The target is the bacterial molybdopterin synthase sulfur carrier subunit: MKIYVKYFASIRDIMGTECANLDIEESISVDELWQGLIVGKETPQKVLVAVNYEYVNMNYKLKEGDEVAFFPPVTGG

The starting binder is a nanobody of 122 residues: QVQLVESGGGVVQPGRSLRLSCAASGFTFSNYAMGWYRQAPGKQRELVASISSKGHLINYADSVKGRFTISRDNSKNTMYLQMNSLKPEDTAVYYCATNLPDYELDEYRAHWGQGTQVTVSS

This is the structural model for those sequences.
């Protein structure tokens, strides 16, 4: 199944890119996705996540074609 | 207390294979993603492959796709890297890595093994 990932604000700097296109064999939670993406990097423990422009919990199960956006936990000034 | 111990490195000729292992302890292995990084002399450490906690998300660097295979055995707390068709440019120290929560810093922090040397030369 295809998943489209976008990183915003300081998450882009940590990840070194603005996006990632993934092909995964089975449905996984947002949490499993995030943990796999951050290997070798130091990140905020809590991040905000949106799927298809709506905020979701880390327990959300990804579906074919989902667009997943990660944001830092900071509040805007 | 967290330990990652790599093994299986060595000196081989181009075209040969090696299998690396990373034994993990001091954390619940099945809950966390794992990865292999490598660092050649004078170069930045780079991701080679990563595998999610349940094995459902696997990524490879473009330079190793089709040649390297990452896997894990959660019952043995061990991650593996099968490296086939080795090339001189694969020469590097290979590190296993994971990210674990650090509640004092409110961050996930990378933990690294000591590394195992892989040298591919004719």
């Amino acid at each position: 199944m295809k998943i489209y990932v976008k990183y915003f604000a300081s998450i882009r700097d940590i990840m070194g890119t603005e996006c990632a296109n993934l092909d995964i064999e089975e449905s996984i939670s947002v949490d499993e996705l995030w943990q796999g993406l951050i290997v070798g990097k130091e990140t905020p423990q809590k991040v905000l996540v949106a799927v298809n422009y709506e905020y979701v919990n880390m327990n959300y199960k990804l579906k074919e074609g989902d667009e997943v956006a990660f944001f830092p936990p900071v509040t805007g000034g | 207390q967290v330990q990652l111990v790599e093994s299986g490195g060595g000196v081989v000729q181009p075209g040969r294979s090696l299998r690396l292992s990373c034994a993990a302890s001091g954390f619940t292995f099945s809950n966390y993603a794992m990865g292999w990084y490598r660092q050649a002399p004078g170069k930045q450490r780079e991701l080679v492959a990563s595998i999610s906690s349940k094995g459902h998300l696997i990524n490879y660097a473009d330079s190793v796709k089709g040649r390297f295979t990452i896997s894990r055995d959660n019952s043995k707390n061990t991650m593996y890297l099968q490296m086939n068709s080795l090339k001189p440019e694969d020469t590097a120290v290979y590190y296993c890595a994971t990210n674990l929560p650090d509640y004092e810093l409110d961050e996930y922090r990378a933990h690294w093994g000591q590394g195992t040397q892989v040298t591919v030369s004719s």

Residues are numbered sequentially along each chain, not by an antibody scheme. Every structure and binding outcome here is a prediction from a modelled interface, not a measurement.

The site centres on a target helix, Glu32 to Ile38, and the loop that follows it, Val39 to Gln45. Of the binder's three variable loops, CDR1 rests against target Gln35, while CDR2 meets target Glu32 and a hydrophobic patch around Ile24 and Leu33. CDR3 follows the target loop and hydrogen bonds to its backbone. The binder's framework adds Tyr37 and Trp112, both lying against target Gly40. Each trial alters the working design, meaning the best variant so far.

## Trial 1: Positions 34 and 99

With isoleucine in place of Met34 and phenylalanine in place of Asn99, predicted binding is sharply down, and no reliable pose emerges. Met34 only grazes target Val39, but Asn99 hydrogen bonds to the backbone of target Ile38, Gly40 and Lys41. A phenyl ring cannot make those bonds, a plausible cause, although the two mutations are not separated. Neither is kept.

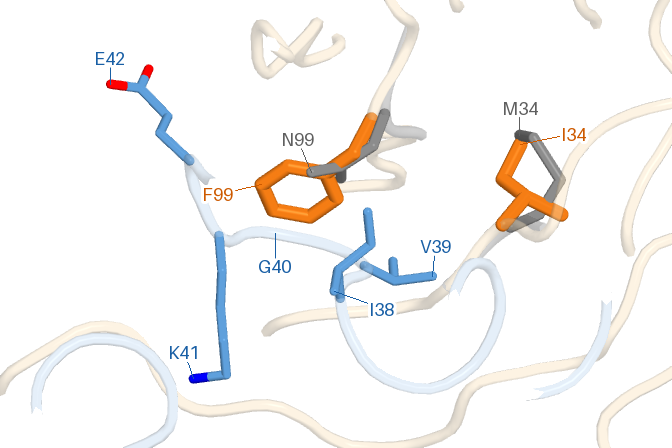
Phe99 and Ile34 laid onto the earlier pose beside target Ile38 to Glu42, with old side chains gray, new ones orange and target residues blue. Here and below, any dashes link polar atoms that lie close in one sampled model; the description keeps to bonds found in a majority of the models.

## Trial 2: Positions 54 and 100

With arginine in place of Lys54 and isoleucine in place of Leu100, the modelled interface is likely on a par with the working design's. Arg54 trades lysine's packing and backbone hydrogen bond with target Glu32 for a salt bridge, but lies near target Lys61, whose like charge may cancel the benefit. Position 100 makes no steady contact either way. The working design stands.

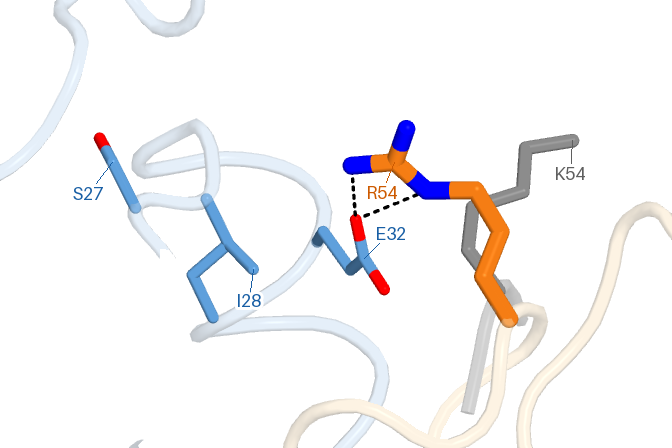
Arginine in place of Lys54, with target Ser27, Ile28 and Glu32.

## Trial 3: Positions 32 and 33

Threonine in place of Tyr32, with leucine in place of Ala33, is worth a look because it severely impairs predicted binding. The variant cannot be placed with confidence. Tyr32 only brushes target Gln35, whereas Ala33 sits against it, so leucine may be too bulky there, though losing the aromatic ring could also matter. Both mutations are dropped.

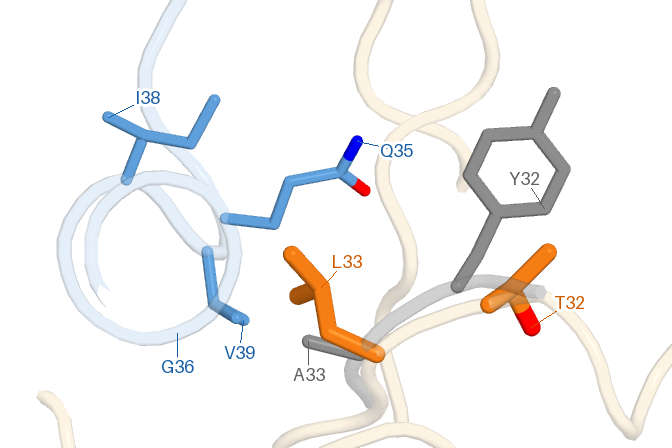
Leu33 and Thr32 in the binder, with target Gln35, Gly36, Ile38 and Val39.

## Trial 4: Positions 109 and 110

Asparagine in place of both Arg109 and Ala110 is predicted to disfavor complex formation. Asn110 gains a hydrogen bond to the backbone of target Gly40, but the salt bridge from Arg109 to target Glu42 disappears, and binder Trp112 loses its packing on that glycine. The losses appear to outweigh the gain, and the pair is set aside.

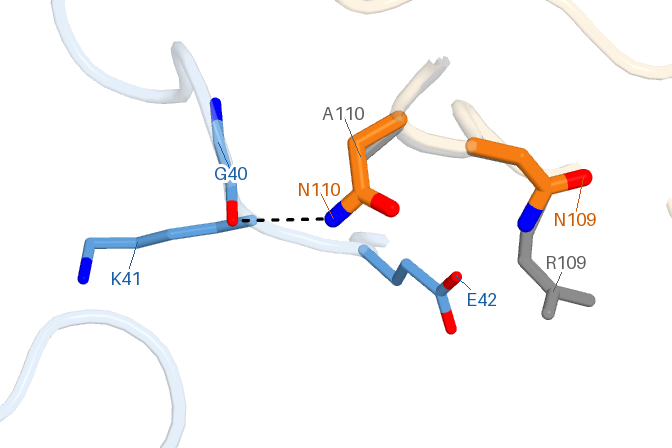
Asparagine at binder positions 109 and 110, with target Gly40, Lys41 and Glu42.

## Trial 5: Positions 52 and 108

The thing to know about threonine in place of Ser52 and phenylalanine in place of Tyr108 is that they leave the predicted interaction much as it was. The side-chain hydrogen bonds to target Glu32 and Gln35, respectively, vanish while the packing survives. This suggests that neither bond adds much, as is common where water can substitute. Neither mutation is adopted.

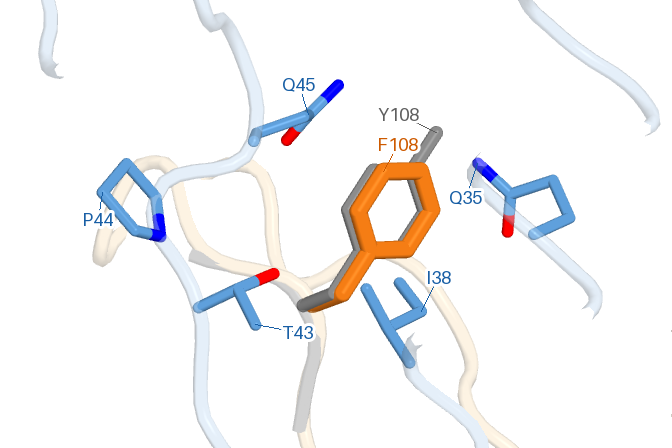
Phenylalanine in place of Tyr108, with target Gln35, Ile38 and Thr43 to Gln45.

## Trial 6: Positions 107 and 108

Isoleucine in place of Glu107, with tryptophan in place of Tyr108, seems to help predicted binding. Ile107 removes a negative charge near target Glu42 and packs against target Thr43. Trp108 covers target Gln35, Ile38 and Gln45 with a broader ring, and binder Ala110 gains a backbone hydrogen bond to target Glu42. Reduced repulsion and fuller packing may both contribute. Both mutations enter the working design.

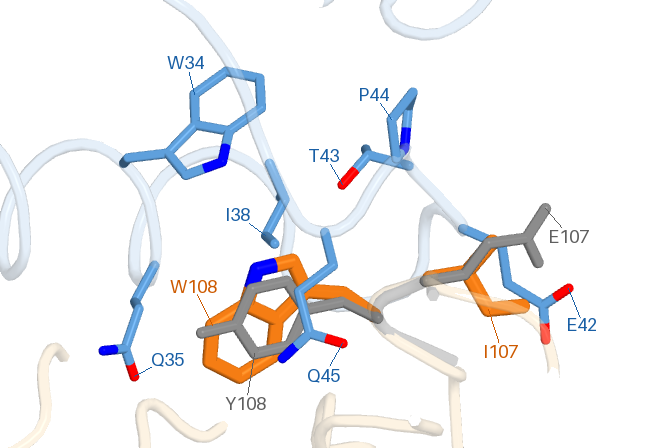
Trp108 and Ile107 in the binder, with target Trp34, Gln35, Ile38 and Glu42 to Gln45.

## Trial 7: Positions 55 and 106

For asparagine in place of Gly55 and isoleucine in place of Asp106, the prediction is that binding goes down. Position 55 still only skims target Glu32. Ile106 keeps the backbone hydrogen bond to target Gln45 and adds packing, and binder Ile107 gains a bond to the same residue. These contacts do not explain the decline. The pair is discarded.

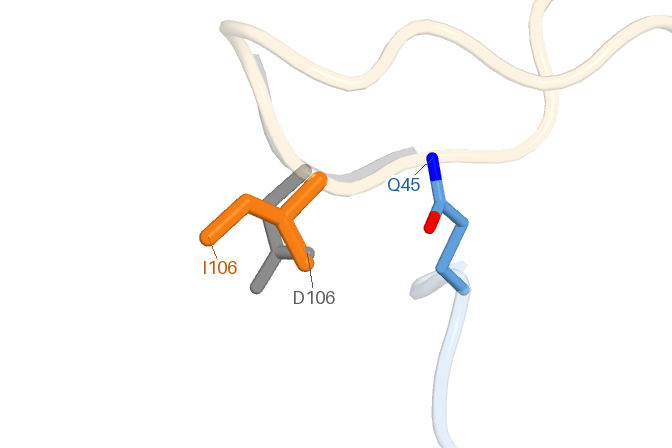
Isoleucine in place of Asp106, with target Gln45.

## Trial 8: Positions 53 and 57

With leucine in place of Ser53 and tyrosine in place of Leu57, the modelled interface is likely better than the working design's. Leu53 now lies against target Glu32. Tyr57 gives up target Ile28 but keeps Ile24 and Leu33 and reaches Leu22, Gly36 and Leu37, suggesting that its ring suits this broad hydrophobic patch. Binder Ser50 also gains a hydrogen bond to the backbone of target Gly36 and contact with Val39. Both mutations are carried forward.

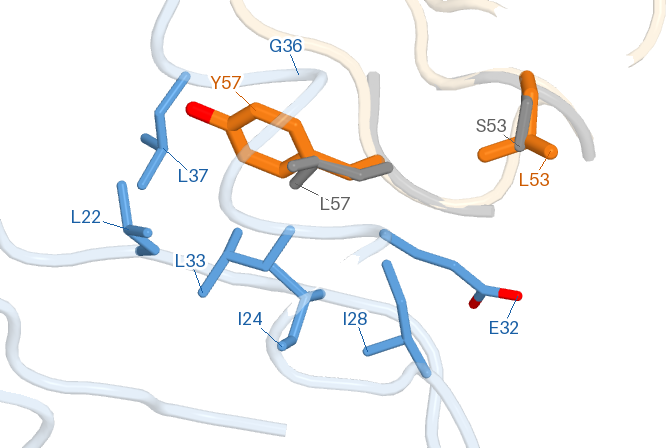
Tyr57 and Leu53 in the binder, with target Leu22, Ile24, Ile28, Glu32, Leu33, Gly36 and Leu37.

## Trial 9: Position 108

Methionine in place of Trp108 deserves attention because it hardly moves predicted binding. Met108 retains packing on target Ile38 and Gln45 and the backbone pairing with Thr43, while losing the contact with target Gln35 and a hydrogen bond to the Gln45 backbone. A long, flexible nonpolar side chain apparently serves about as well as the ring. Trp108 stays.

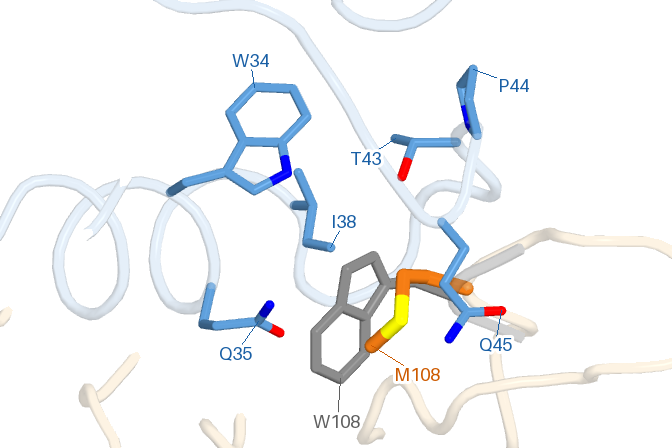
Methionine in place of Trp108, with target Trp34, Gln35, Ile38 and Thr43 to Gln45.

## Trial 10: Position 98

Tyrosine in place of Thr98 is expected to disfavor complex formation. Threonine lightly touches target Val39, whereas tyrosine finds no steady partner. Binder Ser50 loses its bond to target Gly36, while binder His56 gains bonds to target Ser27 and Glu32. These mixed changes offer no clear explanation, though a large ring at the base of CDR3 may disturb the loop. Thr98 is retained.

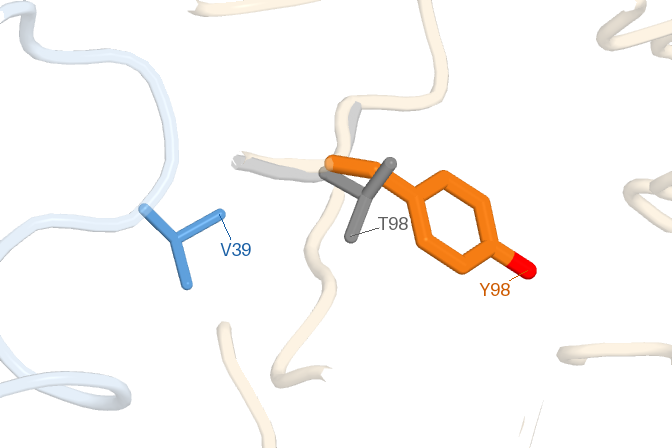
Tyrosine in place of Thr98, with target Val39.

## Trial 11: Position 50

The main point about tyrosine in place of Ser50 is that it weakens the predicted interaction. The hydrogen bond to the backbone of target Gly36 is lost. The new ring settles on target Gly36 and Leu37, and binder Tyr57 loses those very contacts, so the two tyrosines seem to compete for one surface. Ser50 remains.

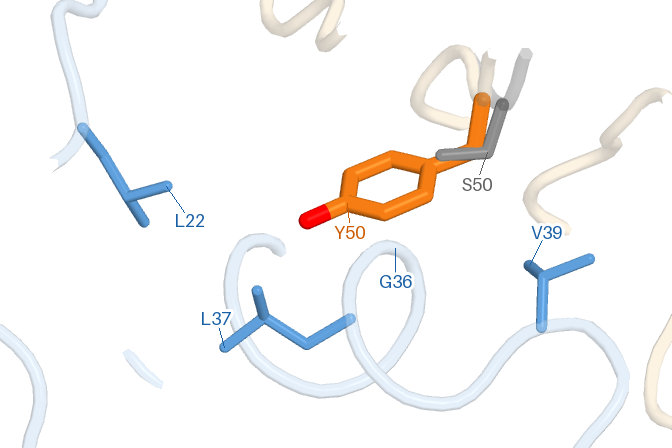
Tyrosine in place of Ser50, with target Leu22, Gly36, Leu37 and Val39.

## Trial 12: Positions 32 and 56

Phenylalanine in place of Tyr32, with alanine in place of His56, seems to do little to predicted binding. Phe32 grazes target Gln35 as tyrosine does, so the hydroxyl looks dispensable. His56 makes only marginal contact in this working design, and Ala56 pairs with the backbone of target Glu25 and rests on Glu26 without evident net benefit. Neither is kept.

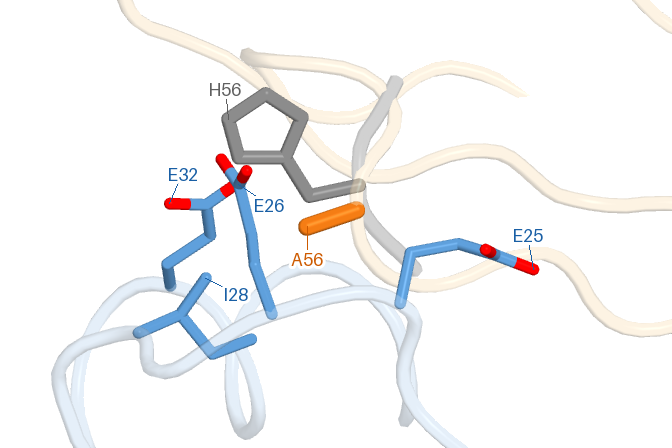
Alanine in place of His56, with target Glu25, Glu26, Ile28 and Glu32.

## Trial 13: Position 55

For serine in place of Gly55, the call is that predicted binding goes up. Glycine has no steady contact, and serine only just reaches target Glu32. Its neighbour His56, however, gains hydrogen bonds to target Glu32 and the backbone of target Ser27. Serine is less flexible than glycine and may favor a loop shape that presents the histidine well. Ser55 joins the working design.

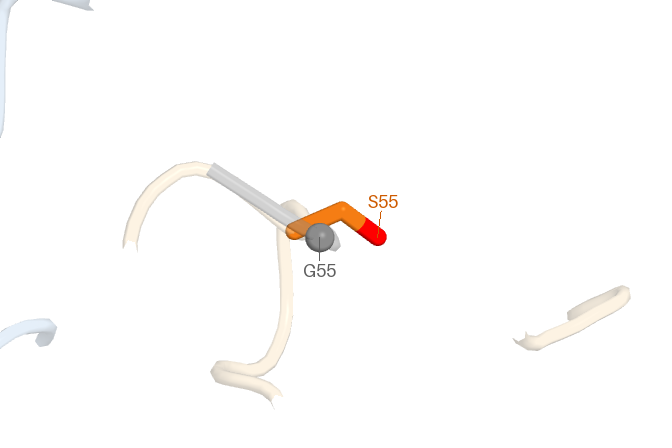
Serine in place of Gly55, with no target residue close enough to be drawn.

## Trial 14: Position 106

With glycine in place of Asp106, the modelled interface likely matches that of the working design. The hydrogen bond to target Gln45 joins the two backbones, so it survives removal of the side chain. Binder Asn99 and Trp108 lose bonds to the backbone of target Ile38 and Gln45, respectively, at little apparent cost. Asp106 stays.

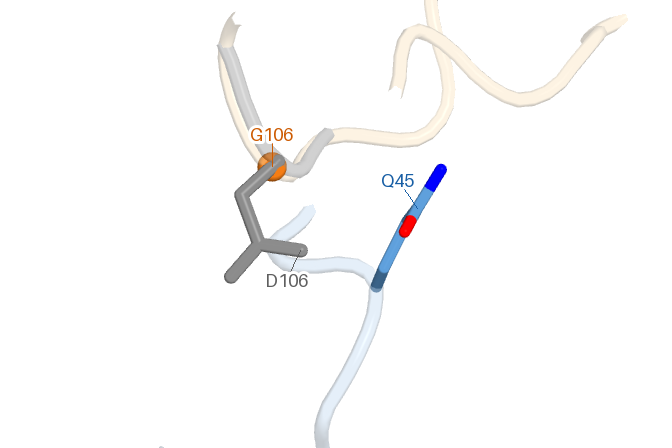
Glycine in place of Asp106, with target Gln45.

## Trial 15: Positions 52 and 108

Glycine in place of Ser52, with serine in place of Trp108, merits a look because it impairs predicted binding. Ser108 keeps the backbone pairing with target Thr43 but loses all packing on Gln35, Ile38 and Gln45. Meanwhile, binder positions 52, 53 and 54 lose their hold on target Glu32. Both ends of the interface suffer, so the cost cannot be assigned to either mutation. Both are rejected.

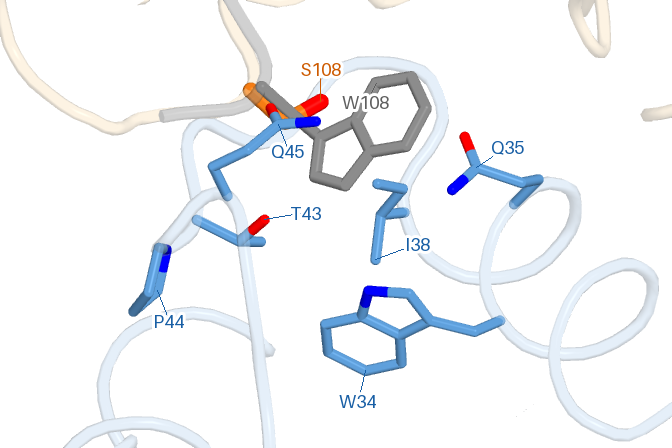
Serine in place of Trp108, with target Trp34, Gln35, Ile38 and Thr43 to Gln45.

## Trial 16: Position 32

Threonine in place of Tyr32, now alone, likely disfavors formation of the modelled complex. Both residues merely brush target Gln35, so direct contacts do not account for the result. Since phenylalanine is tolerated in trial 12, the ring may support the binder's own loops, and its loss may also contribute to the outcome of trial 3. Tyr32 is retained.

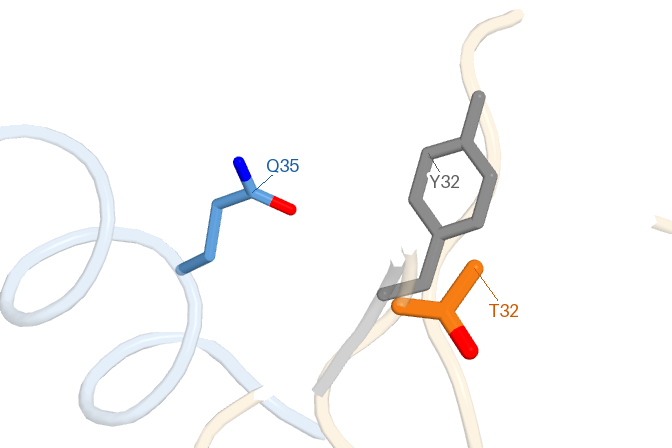
Threonine in place of Tyr32, with target Gln35.

## Trial 17: Positions 31 and 53

The thing to note about aspartate in place of both Asn31 and Leu53 is that it leaves the predicted interaction about the same. Position 31 loses a faint contact with target Gln35. Asp53 replaces packing on target Glu32 with a nearby like charge, and binder His56 loses its bond to target Ser27. The contacts do not explain this tolerance, which hints that Tyr57 matters more than Leu53 in trial 8. The working design is unchanged.

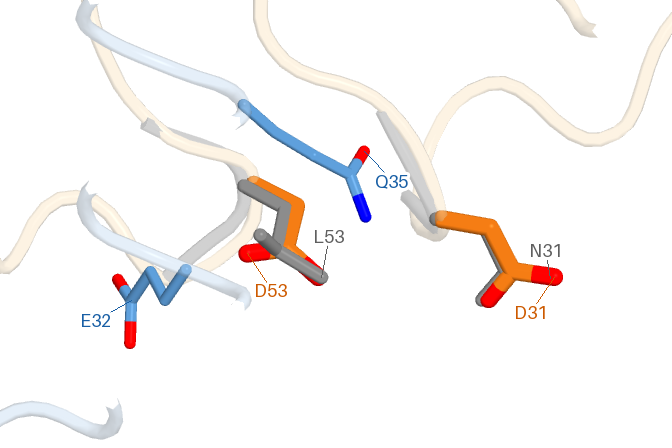
Aspartate at binder positions 53 and 31, with target Glu32 and Gln35.

## Trial 18: Positions 32 and 110

Tryptophan in place of Tyr32, with arginine in place of Ala110, seems to hurt predicted binding badly, leaving no trustworthy pose. Ala110 fits against target Gly40 and Glu42 and bonds to the latter through its backbone, so arginine may lack room despite its complementary charge. The larger ring at position 32 could also be responsible. Neither is carried forward.

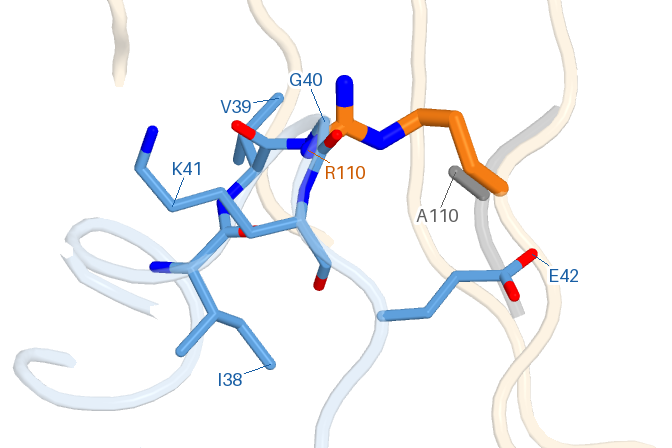
Arginine in place of Ala110, laid onto the earlier pose beside target Ile38 to Glu42.

## Trial 19: Positions 99 and 108

With glutamate in place of Asn99 and valine in place of Trp108, predicted binding is far lower, and the binder's placement is uncertain. A charged glutamate side chain cannot donate hydrogen bonds to backbone carbonyls as asparagine can, and valine is probably too short to span target Gln35, Ile38 and Gln45. Either could cause the drop, and both are discarded.

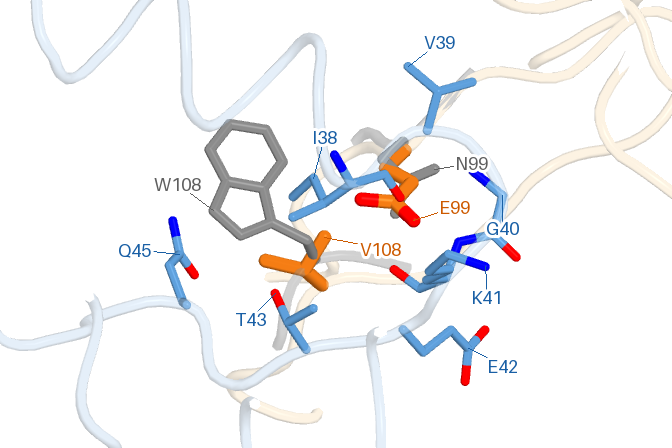
Val108 and Glu99 laid onto the earlier pose beside target Ile38 to Thr43 and Gln45.

## The final design

The best design overall is the working design from trial 13: QVQLVESGGGVVQPGRSLRLSCAASGFTFSNYAMGWYRQAPGKQRELVASISLKSHYINYADSVKGRFTISRDNSKNTMYLQMNSLKPEDTAVYYCATNLPDYELDIWRAHWGQGTQVTVSS

It carries Leu53, Ser55, Tyr57, Ile107 and Trp108. Its interface is modelled with confidence, and its predicted binding is far better than that of the starting binder.

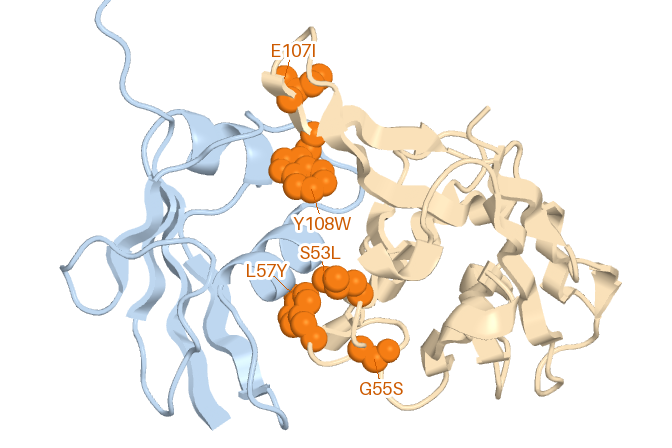
The whole final complex, with the target pale blue, the binder pale orange and side chains that differ from the start as orange spheres.

Along the target loop, the predictions favor a binder that fits closely and hydrogen bonds to the backbone. Asn99 supplies a compact amide, flanked by framework Tyr37 and Trp112, which no trial alters. Position 108 appears to need a large, mostly nonpolar side chain, with methionine about equal to tryptophan. Around target Glu42, the favored combination is uncharged Ile107, positive Arg109 and small Ala110, although the evidence for these, as for Asn99, comes from paired mutations.

Across the helix and the neighbouring hydrophobic patch, the predictions favor a broad aromatic side chain at binder position 57, with a small Ser50 leaving it room. They also favor Ser55, which seems to help His56 join Ser52 and Lys54 around target Glu32. Binder positions 53 and 54 look more tolerant, and position 106 makes its contact through the backbone.

The predictions argue against tyrosine at binder positions 50 and 98, and against replacing the ring at 32 with threonine. Less directly, they discourage added bulk at 33 or 110, a short side chain at 108, and loss of the amide at 99.